The site to be covered on this beta-1,4-galactosyltransferase from Eubacteriales is chemically mixed: greasy helix faces lie beside polar loops with exposed backbone. A binder has to bury the former without stranding the hydrogen-bonding groups of the latter. All structures and binding effects described here are inferred by computation, and none has been observed.

Target sequence: MIFVVLGTQKFQLNRLLKEVDDLIERGDITEEVMAQIGFSDYEPKNYKYYRFLDKDQFDNYIAGSTMVITHSGVGSILAALKVKKPVVIYPRLKKYHEHVDDHQLDIARAFEKKKYVICKHDDETLAQAMQRCDEYPFEEYVSNTNNIIGMIQDFLDKNTIHIS

The starting design is a 78-residue minibinder: MGKLSKKQRKKLHKLIEKFAKLVYELRDNAGTIKSSKIYKKMEKVMKKAYKIYKKAGIYLAEPYPVGVEKLLVIVFLQ

Modelled complex:
Amino acid sequence: MIFVVLGTQKFQLNRLLKEVDDLIERGDITEEVMAQIGFSDYEPKNYKYYRFLDKDQFDNYIAGSTMVITHSGVGSILAALKVKKPVVIYPRLKKYHEHVDDHQLDIARAFEKKKYVICKHDDETLAQAMQRCDEYPFEEYVSNTNNIIGMIQDFLDKNTIHIS
Amino acid sequence: MGKLSKKQRKKLHKLIEKFAKLVYELRDNAGTIKSSKIYKKMEKVMKKAYKIYKKAGIYLAEPYPVGVEKLLVIVFLQ
């Protein structure tokens, strides 16, 4: 089962949901698909969906998945990486009016640089990104968050601008 | 000149501690409906921290909402 995750904030990602329908109709996806679509307006035609899931439902769909296709939500990415699932990130883009900026693309590229995920590029199809997973040398995600307070303090100190 | 008072530094540290607790909660509830509420709390904590900096004449270089997402990337990819 392929699990598709759009998150729980009020932002659209209809483009992903439509592309998944198209791939099922073309026969490029033959595996069952389950989606968590949140506030996105497009309702899938060829696969099951929920708008929102509780923790047990979400964890069960992650555990039962062969691949997770997700927006750049750090929470959903980490849930999939925790149980060592292949992850394809489909970032929201400003050019499609899916978000106010391209920060989801920046997040996706940061995870991809570490080889934890595959980021779908705008110049490729979802099917092409999914195919790249088959022989991709995913690195195992290892959390190293022993000093979260110090990390936050250092970030804030580096980002300050004084006004004189 | 921009400088945090002793009282402002104490208040900021408590906000950073609260944010750190929320990072742990997000890790433990990642990908669920609860994560939406946790993100809202994170934004509120950072908004309060931003107001403390602004009152002291100190501004954050990056826009506040993007700052939360960047903090999460730093924490989880480091």

Its helices 1 and 3 meet the target helix that carries Ile148, Ile152 and Phe155, and helix 3 also reaches the target's Val74 and Ile107. Each mutant is made from, and compared with, the working design, meaning the best one so far.

Ala30→Pro + Tyr59→Glu is expected to enhance affinity. Both sit in binder loops. Pro30 keeps alanine's contact with the target's Gly75 and adds Ala79, and its ring may stiffen the loop. Glu59 gives up tyrosine's packing against the target's Ile163 but retains the backbone hydrogen bond to Ile161. Neither edit can be credited alone, and both enter the working design.

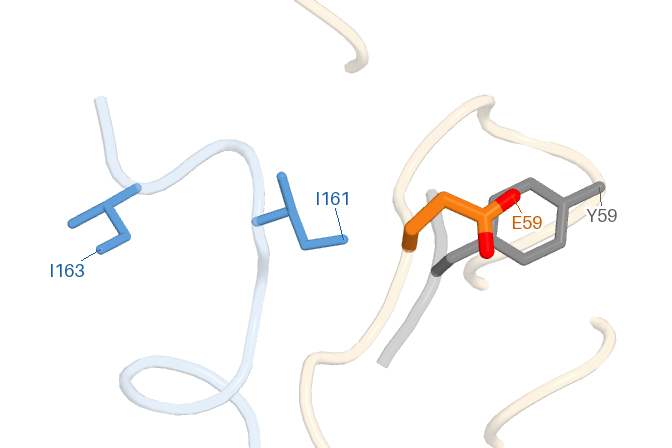
Tyr59→Glu beside the target's Ile161 and Ile163, with the old side chain gray, the new one orange and target residues blue. These views use one predicted model apiece and draw its polar contacts as dashes; the text counts only contacts that most of the models share.

Asp28→Glu + Ile74→Leu + Phe76→Leu brings a predicted loss. At the end of helix 1, residue 28 switches its backbone hydrogen bond from the target's Lys55 to Lys82. In helix 3, Leu74 still meets the target's Phe155, and Leu76 keeps phenylalanine's partners Val74, Leu78 and Tyr141. With so much retained, the contacts identify no culprit. The edits are dropped.

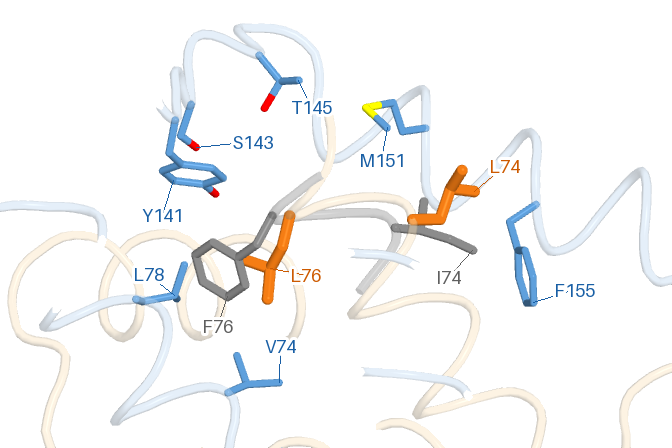
Phe76→Leu and Ile74→Leu, with the target's Val74, Leu78, Tyr141 and Phe155.

With Val75→Ile, the result is a predicted gain. Valine in helix 3 touches the target's Ile148, while isoleucine also reaches Met151, so the extra carbon probably fills spare hydrophobic space. Elsewhere, the binder's Gly31 and Tyr39 gain hydrogen bonds to the backbone of the target's Gly75, though some other hydrogen bonds lapse. Ile75 is carried forward.

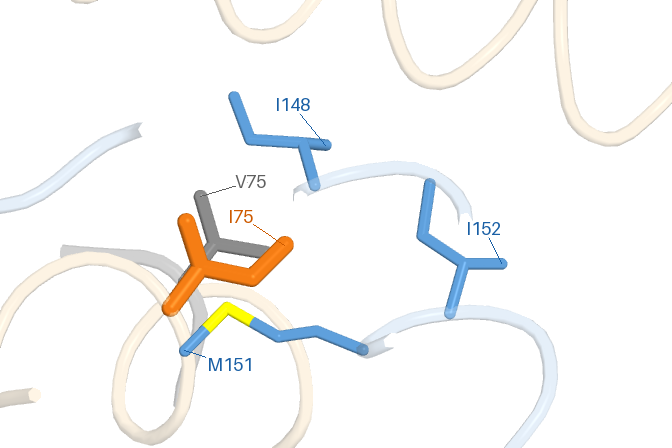
Val75→Ile among the target's Ile148, Met151 and Ile152.

Glu69→Asp + Phe76→Leu is expected to reduce affinity. Residue 69, in helix 3, only grazes the target's His103 and Ile107 as either acid. Leu76 holds on to the target's Leu78 and Tyr141 but this time loses Val74. The smaller side chain may fill this nonpolar patch less well, although the shortened acid could also contribute. Neither edit stays.

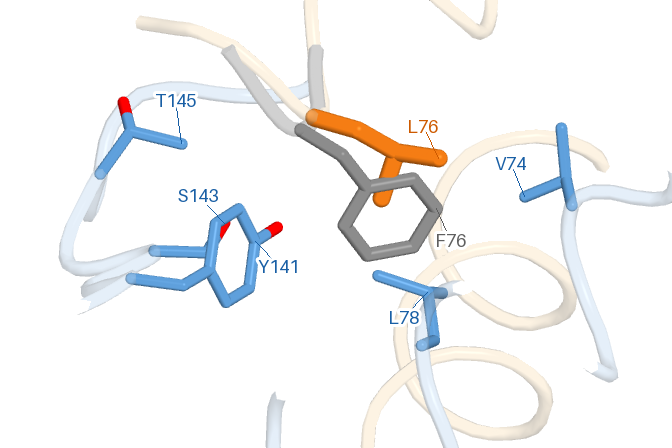
Phe76→Leu near the target's Val74, Leu78 and Tyr141.

For Val23→Ala + Glu69→Asp + Leu71→Met, the prediction is a loss. Alanine in helix 1 no longer reaches the target's Ile148, which valine covers. In helix 3, Asp69 gains a hydrogen bond to the target's His103, and Met71 keeps leucine's contacts with Ile152 and Phe155. Reduced cover of Ile148 is a plausible cause, but the binder's Gly31 also loses its backbone bond. The mutant is set aside.

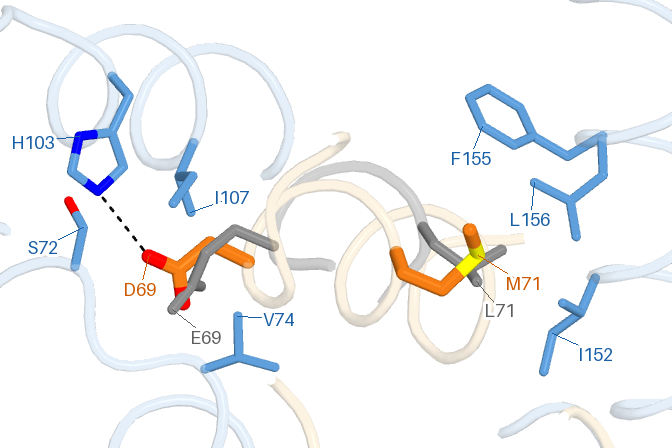
Leu71→Met and Glu69→Asp, with the target's His103, Ile107, Ile152 and Phe155.

Glu17→Val + Phe76→Ile gives a predicted loss. Residue 17 in helix 1 merely brushes the target's Ile149 before and after. Ile76 trades the target's Val74 for packing against Phe111 and Tyr141, keeping Leu78. Every mutant that replaces Phe76 with an aliphatic residue fares worse, which suggests that the flat ring fits best, though none changes it alone. Phe76 and Glu17 remain.

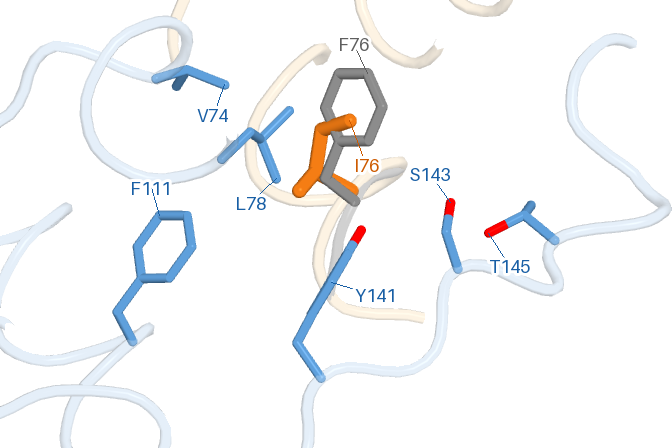
Phe76→Ile with the target's Val74, Leu78, Phe111 and Tyr141.

Glu62→Pro + Val73→Lys is expected to reduce affinity sharply. Loop residue 62 makes only a glancing contact with the target's Asn159 either way. In helix 3, valine rests on the target's Ile107, and lysine extends to Ala110 as well. A charge on this nonpolar surface is probably costly, and proline may strain the loop. The backbone bond of the binder's Gly31 disappears too. Both edits are discarded.

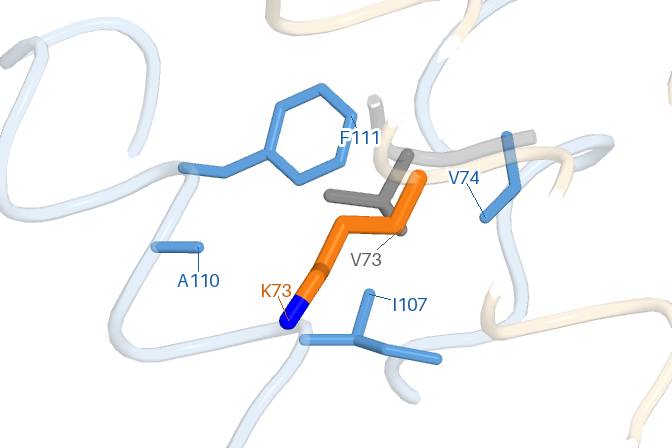
Val73→Lys facing the target's Ile107, Ala110 and Phe111.

Ala61→Val leaves predicted affinity about the same. This loop residue keeps its packing and backbone hydrogen bond with the target's Asn159, while exchanging contact with Ile161 for Ile163. The main chain seems to do the work here, and alanine stays.

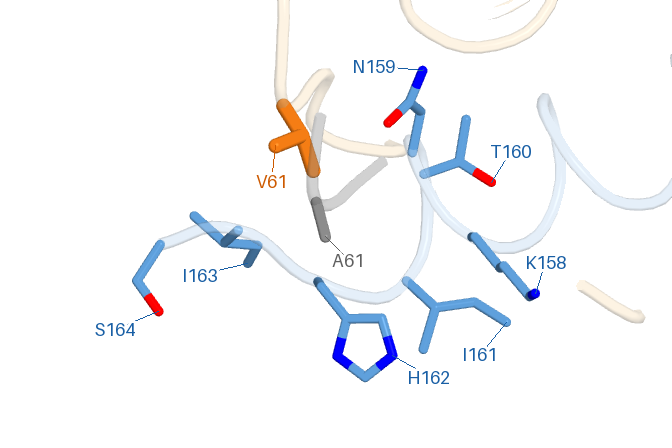
Ala61→Val along the target's Asn159, Ile161 and Ile163.

Ile58→Thr makes no appreciable difference to predicted affinity. Isoleucine, in the same loop, lies against the target's Thr160 and His162, whereas threonine only skims Thr160 and Ile163. That packing apparently contributes little. The working design keeps Ile58.

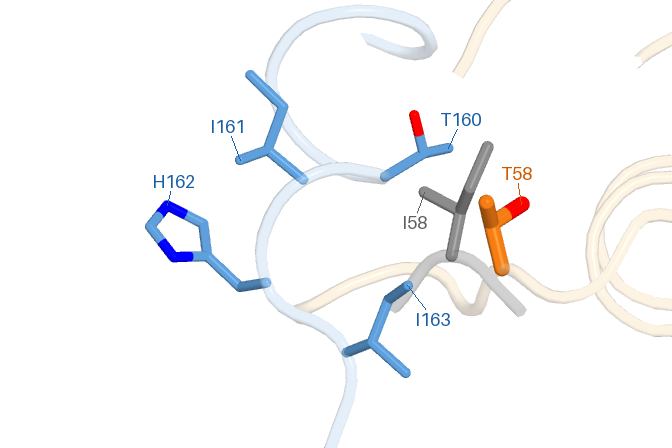
Ile58→Thr near the target's Thr160, His162 and Ile163.

Gln78→Tyr comes out as a predicted loss. The binder's last residue leaves the target's Met151 and settles against Lys114. The bulky ring may not fit where the slender, polar glutamine lies, and the new contact does not appear to compensate. Glutamine is retained.

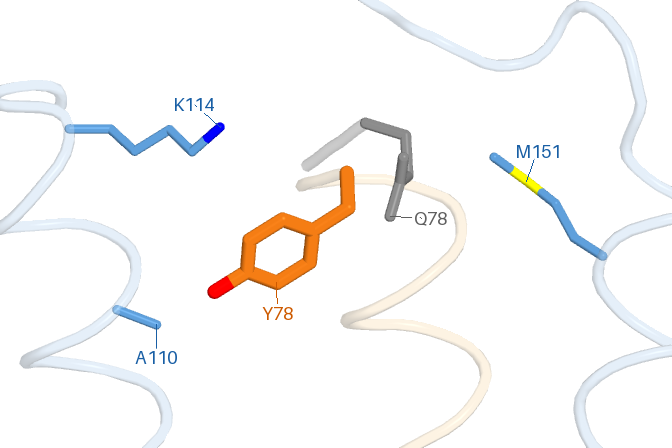
Gln78→Tyr with the target's Lys114 and Met151.

Arg9→Lys + Gly67→Ala + Val73→Ala is expected to enhance affinity. Residue 9 in helix 1 has no lasting target contact in either form. In helix 3, Ala67 packs against the target's Phe155, which glycine hardly reaches, and alanine generally stabilizes a helix. Ala73 still meets the target's Ile107, so a small nonpolar group seems sufficient there. The binder's Tyr50 also gains a hydrogen bond to the target's Asn159, although the binder's Glu62 comes close to the like-charged target residue Asp101. The credit cannot be divided, and all three edits join the working design.

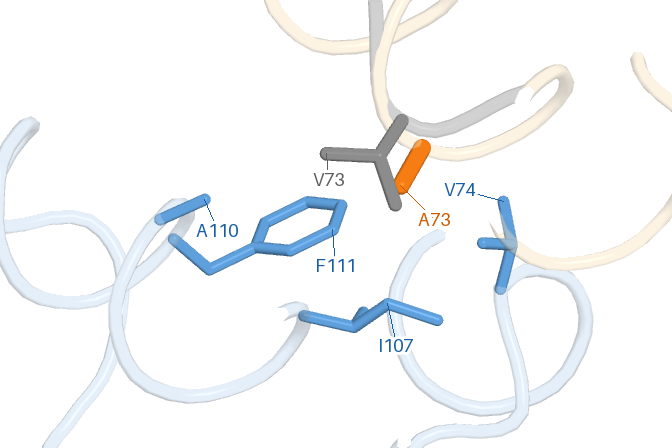
Val73→Ala beside the target's Val74, Ile107, Ala110 and Phe111.

Glu17→Gln + Tyr53→Trp + Gln78→Gly produces a large predicted loss. Residue 17 remains marginal beside the target's Ile149. In helix 2, Trp53 keeps the target's Thr160 but loses tyrosine's contact with Leu156. In the working design, Gln78 now hydrogen-bonds to the backbone of the target's Asn144 and Asn146 and packs against Asn144 and Met151, and glycine forfeits nearly all of this. Either loss of contact could matter, and the edits are not kept.

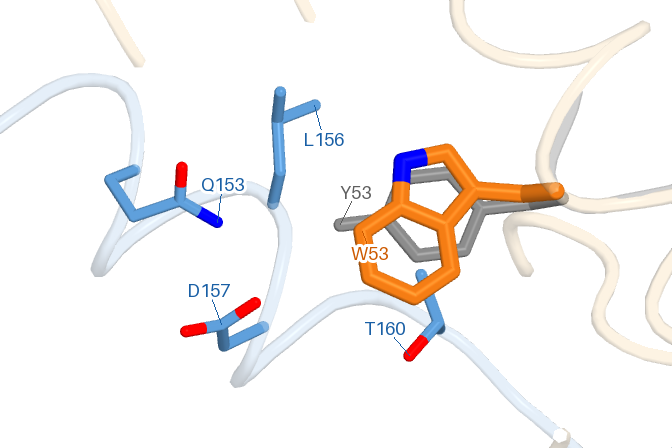
Tyr53→Trp near the target's Leu156 and Thr160.

Ala20→Glu + Leu72→Trp is expected to reduce affinity. Glu20 in helix 1 adds the target's Ile149 to alanine's contact with Ile148, placing a carboxylate against hydrocarbon. In helix 3, Trp72 spreads beyond leucine's partner, the target's Val74, to Ser72, Gly73, Ile107 and Phe111. Meanwhile the binder's Tyr39 and Tyr50 lose hydrogen bonds to the target, so the wider contact may reflect crowding. Neither edit is adopted.

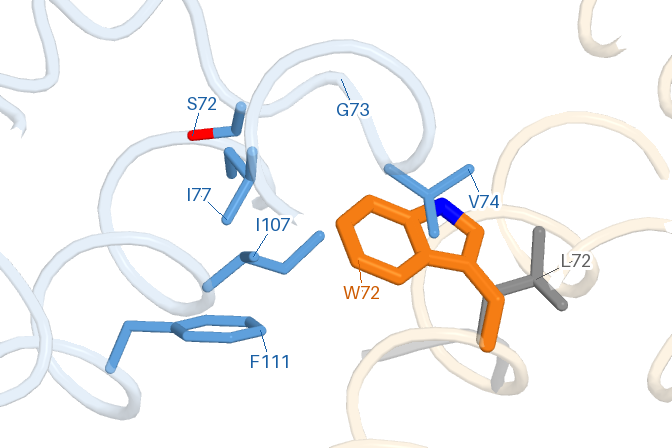
Leu72→Trp among the target's Ser72, Gly73, Val74, Ile107 and Phe111.

Leu72→Tyr causes a large predicted loss. Tyrosine meets the target's Val74 just as leucine does, so the local contact does not explain the result. Farther away, the binder's Val23 leaves the target's Ile148, and the binder's Arg27 and Gly31 lose hydrogen bonds to the target's Thr145 and Gly75. As with tryptophan, an aromatic ring may disturb how the binder sits. Leu72 stays.

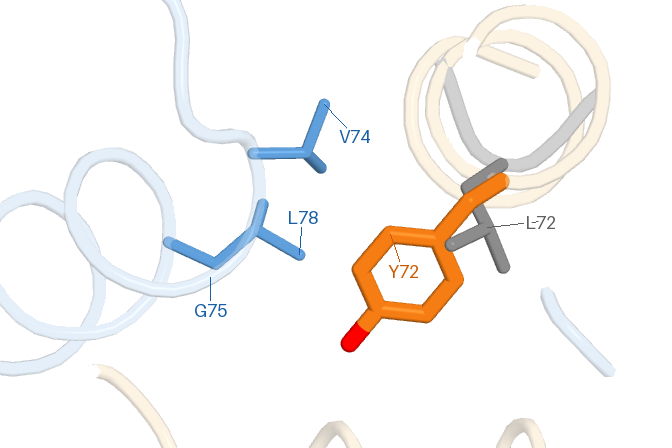
Leu72→Tyr with the target's Val74, Gly75 and Leu78.

Ile33→Asn is predicted to be roughly neutral. At the start of helix 2, isoleucine only lightly touches the target's Thr8, Phe52 and Leu53, and asparagine does likewise while also brushing Asp54. So peripheral a position probably buries too little for polarity to matter. The working design is unchanged.

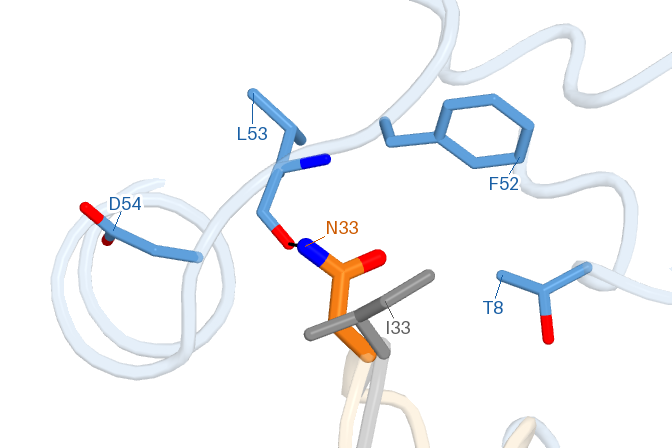
Ile33→Asn near the target's Thr8, Phe52, Leu53 and Asp54.

The best design overall carries Arg9→Lys + Ala30→Pro + Tyr59→Glu + Gly67→Ala + Val73→Ala + Val75→Ile. It shows a large predicted gain over the start, and its interface is modelled with confidence.

Final sequence: MGKLSKKQKKKLHKLIEKFAKLVYELRDNPGTIKSSKIYKKMEKVMKKAYKIYKKAGIELAEPYPVAVEKLLAIIFLQ

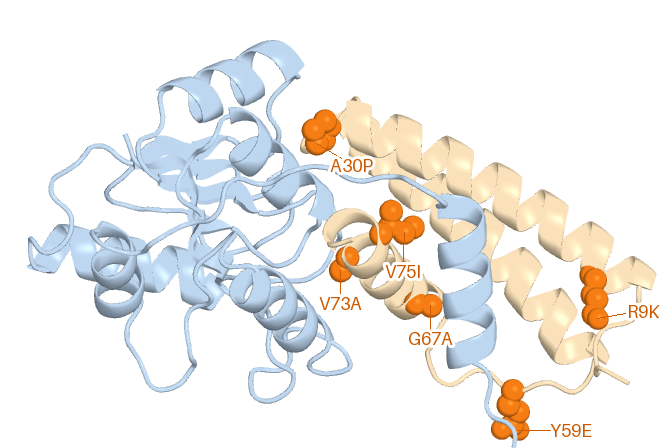
The final complex, with the target pale blue, the binder pale orange and side chains that differ from the start as orange spheres.

The predictions favor close nonpolar cover of the target's Ile148, Met151, Ile152, Phe155 and Leu156. The binder supplies it through Ile16, Phe19, Ala20, Val23, Tyr24, Tyr53, Ala67, Leu71, Ile74 and Ile75, with isoleucine at 75 the only gain traced to a single edit. Against the target's Val74, Leu78 and Ile107, they favor leucine at binder position 72 and, less certainly, a small nonpolar residue at 73 and phenylalanine at 76.

At the polar edges, they favor glutamine at binder position 78 and backbone pairing of binder residues 31, 59 and 61 with the target's Gly75, Ile161 and Asn159, respectively. The Gly31 bond is missing in every large predicted loss, whether as cause or symptom. Binder positions 33, 58 and 61 tolerate the substitutions tried. The predictions argue against aromatic rings at binder position 72 and tyrosine at 78 and, on the weaker evidence of combined edits, against charges at 20 or 73, tryptophan at 53 and smaller side chains at 23, 76 or 78.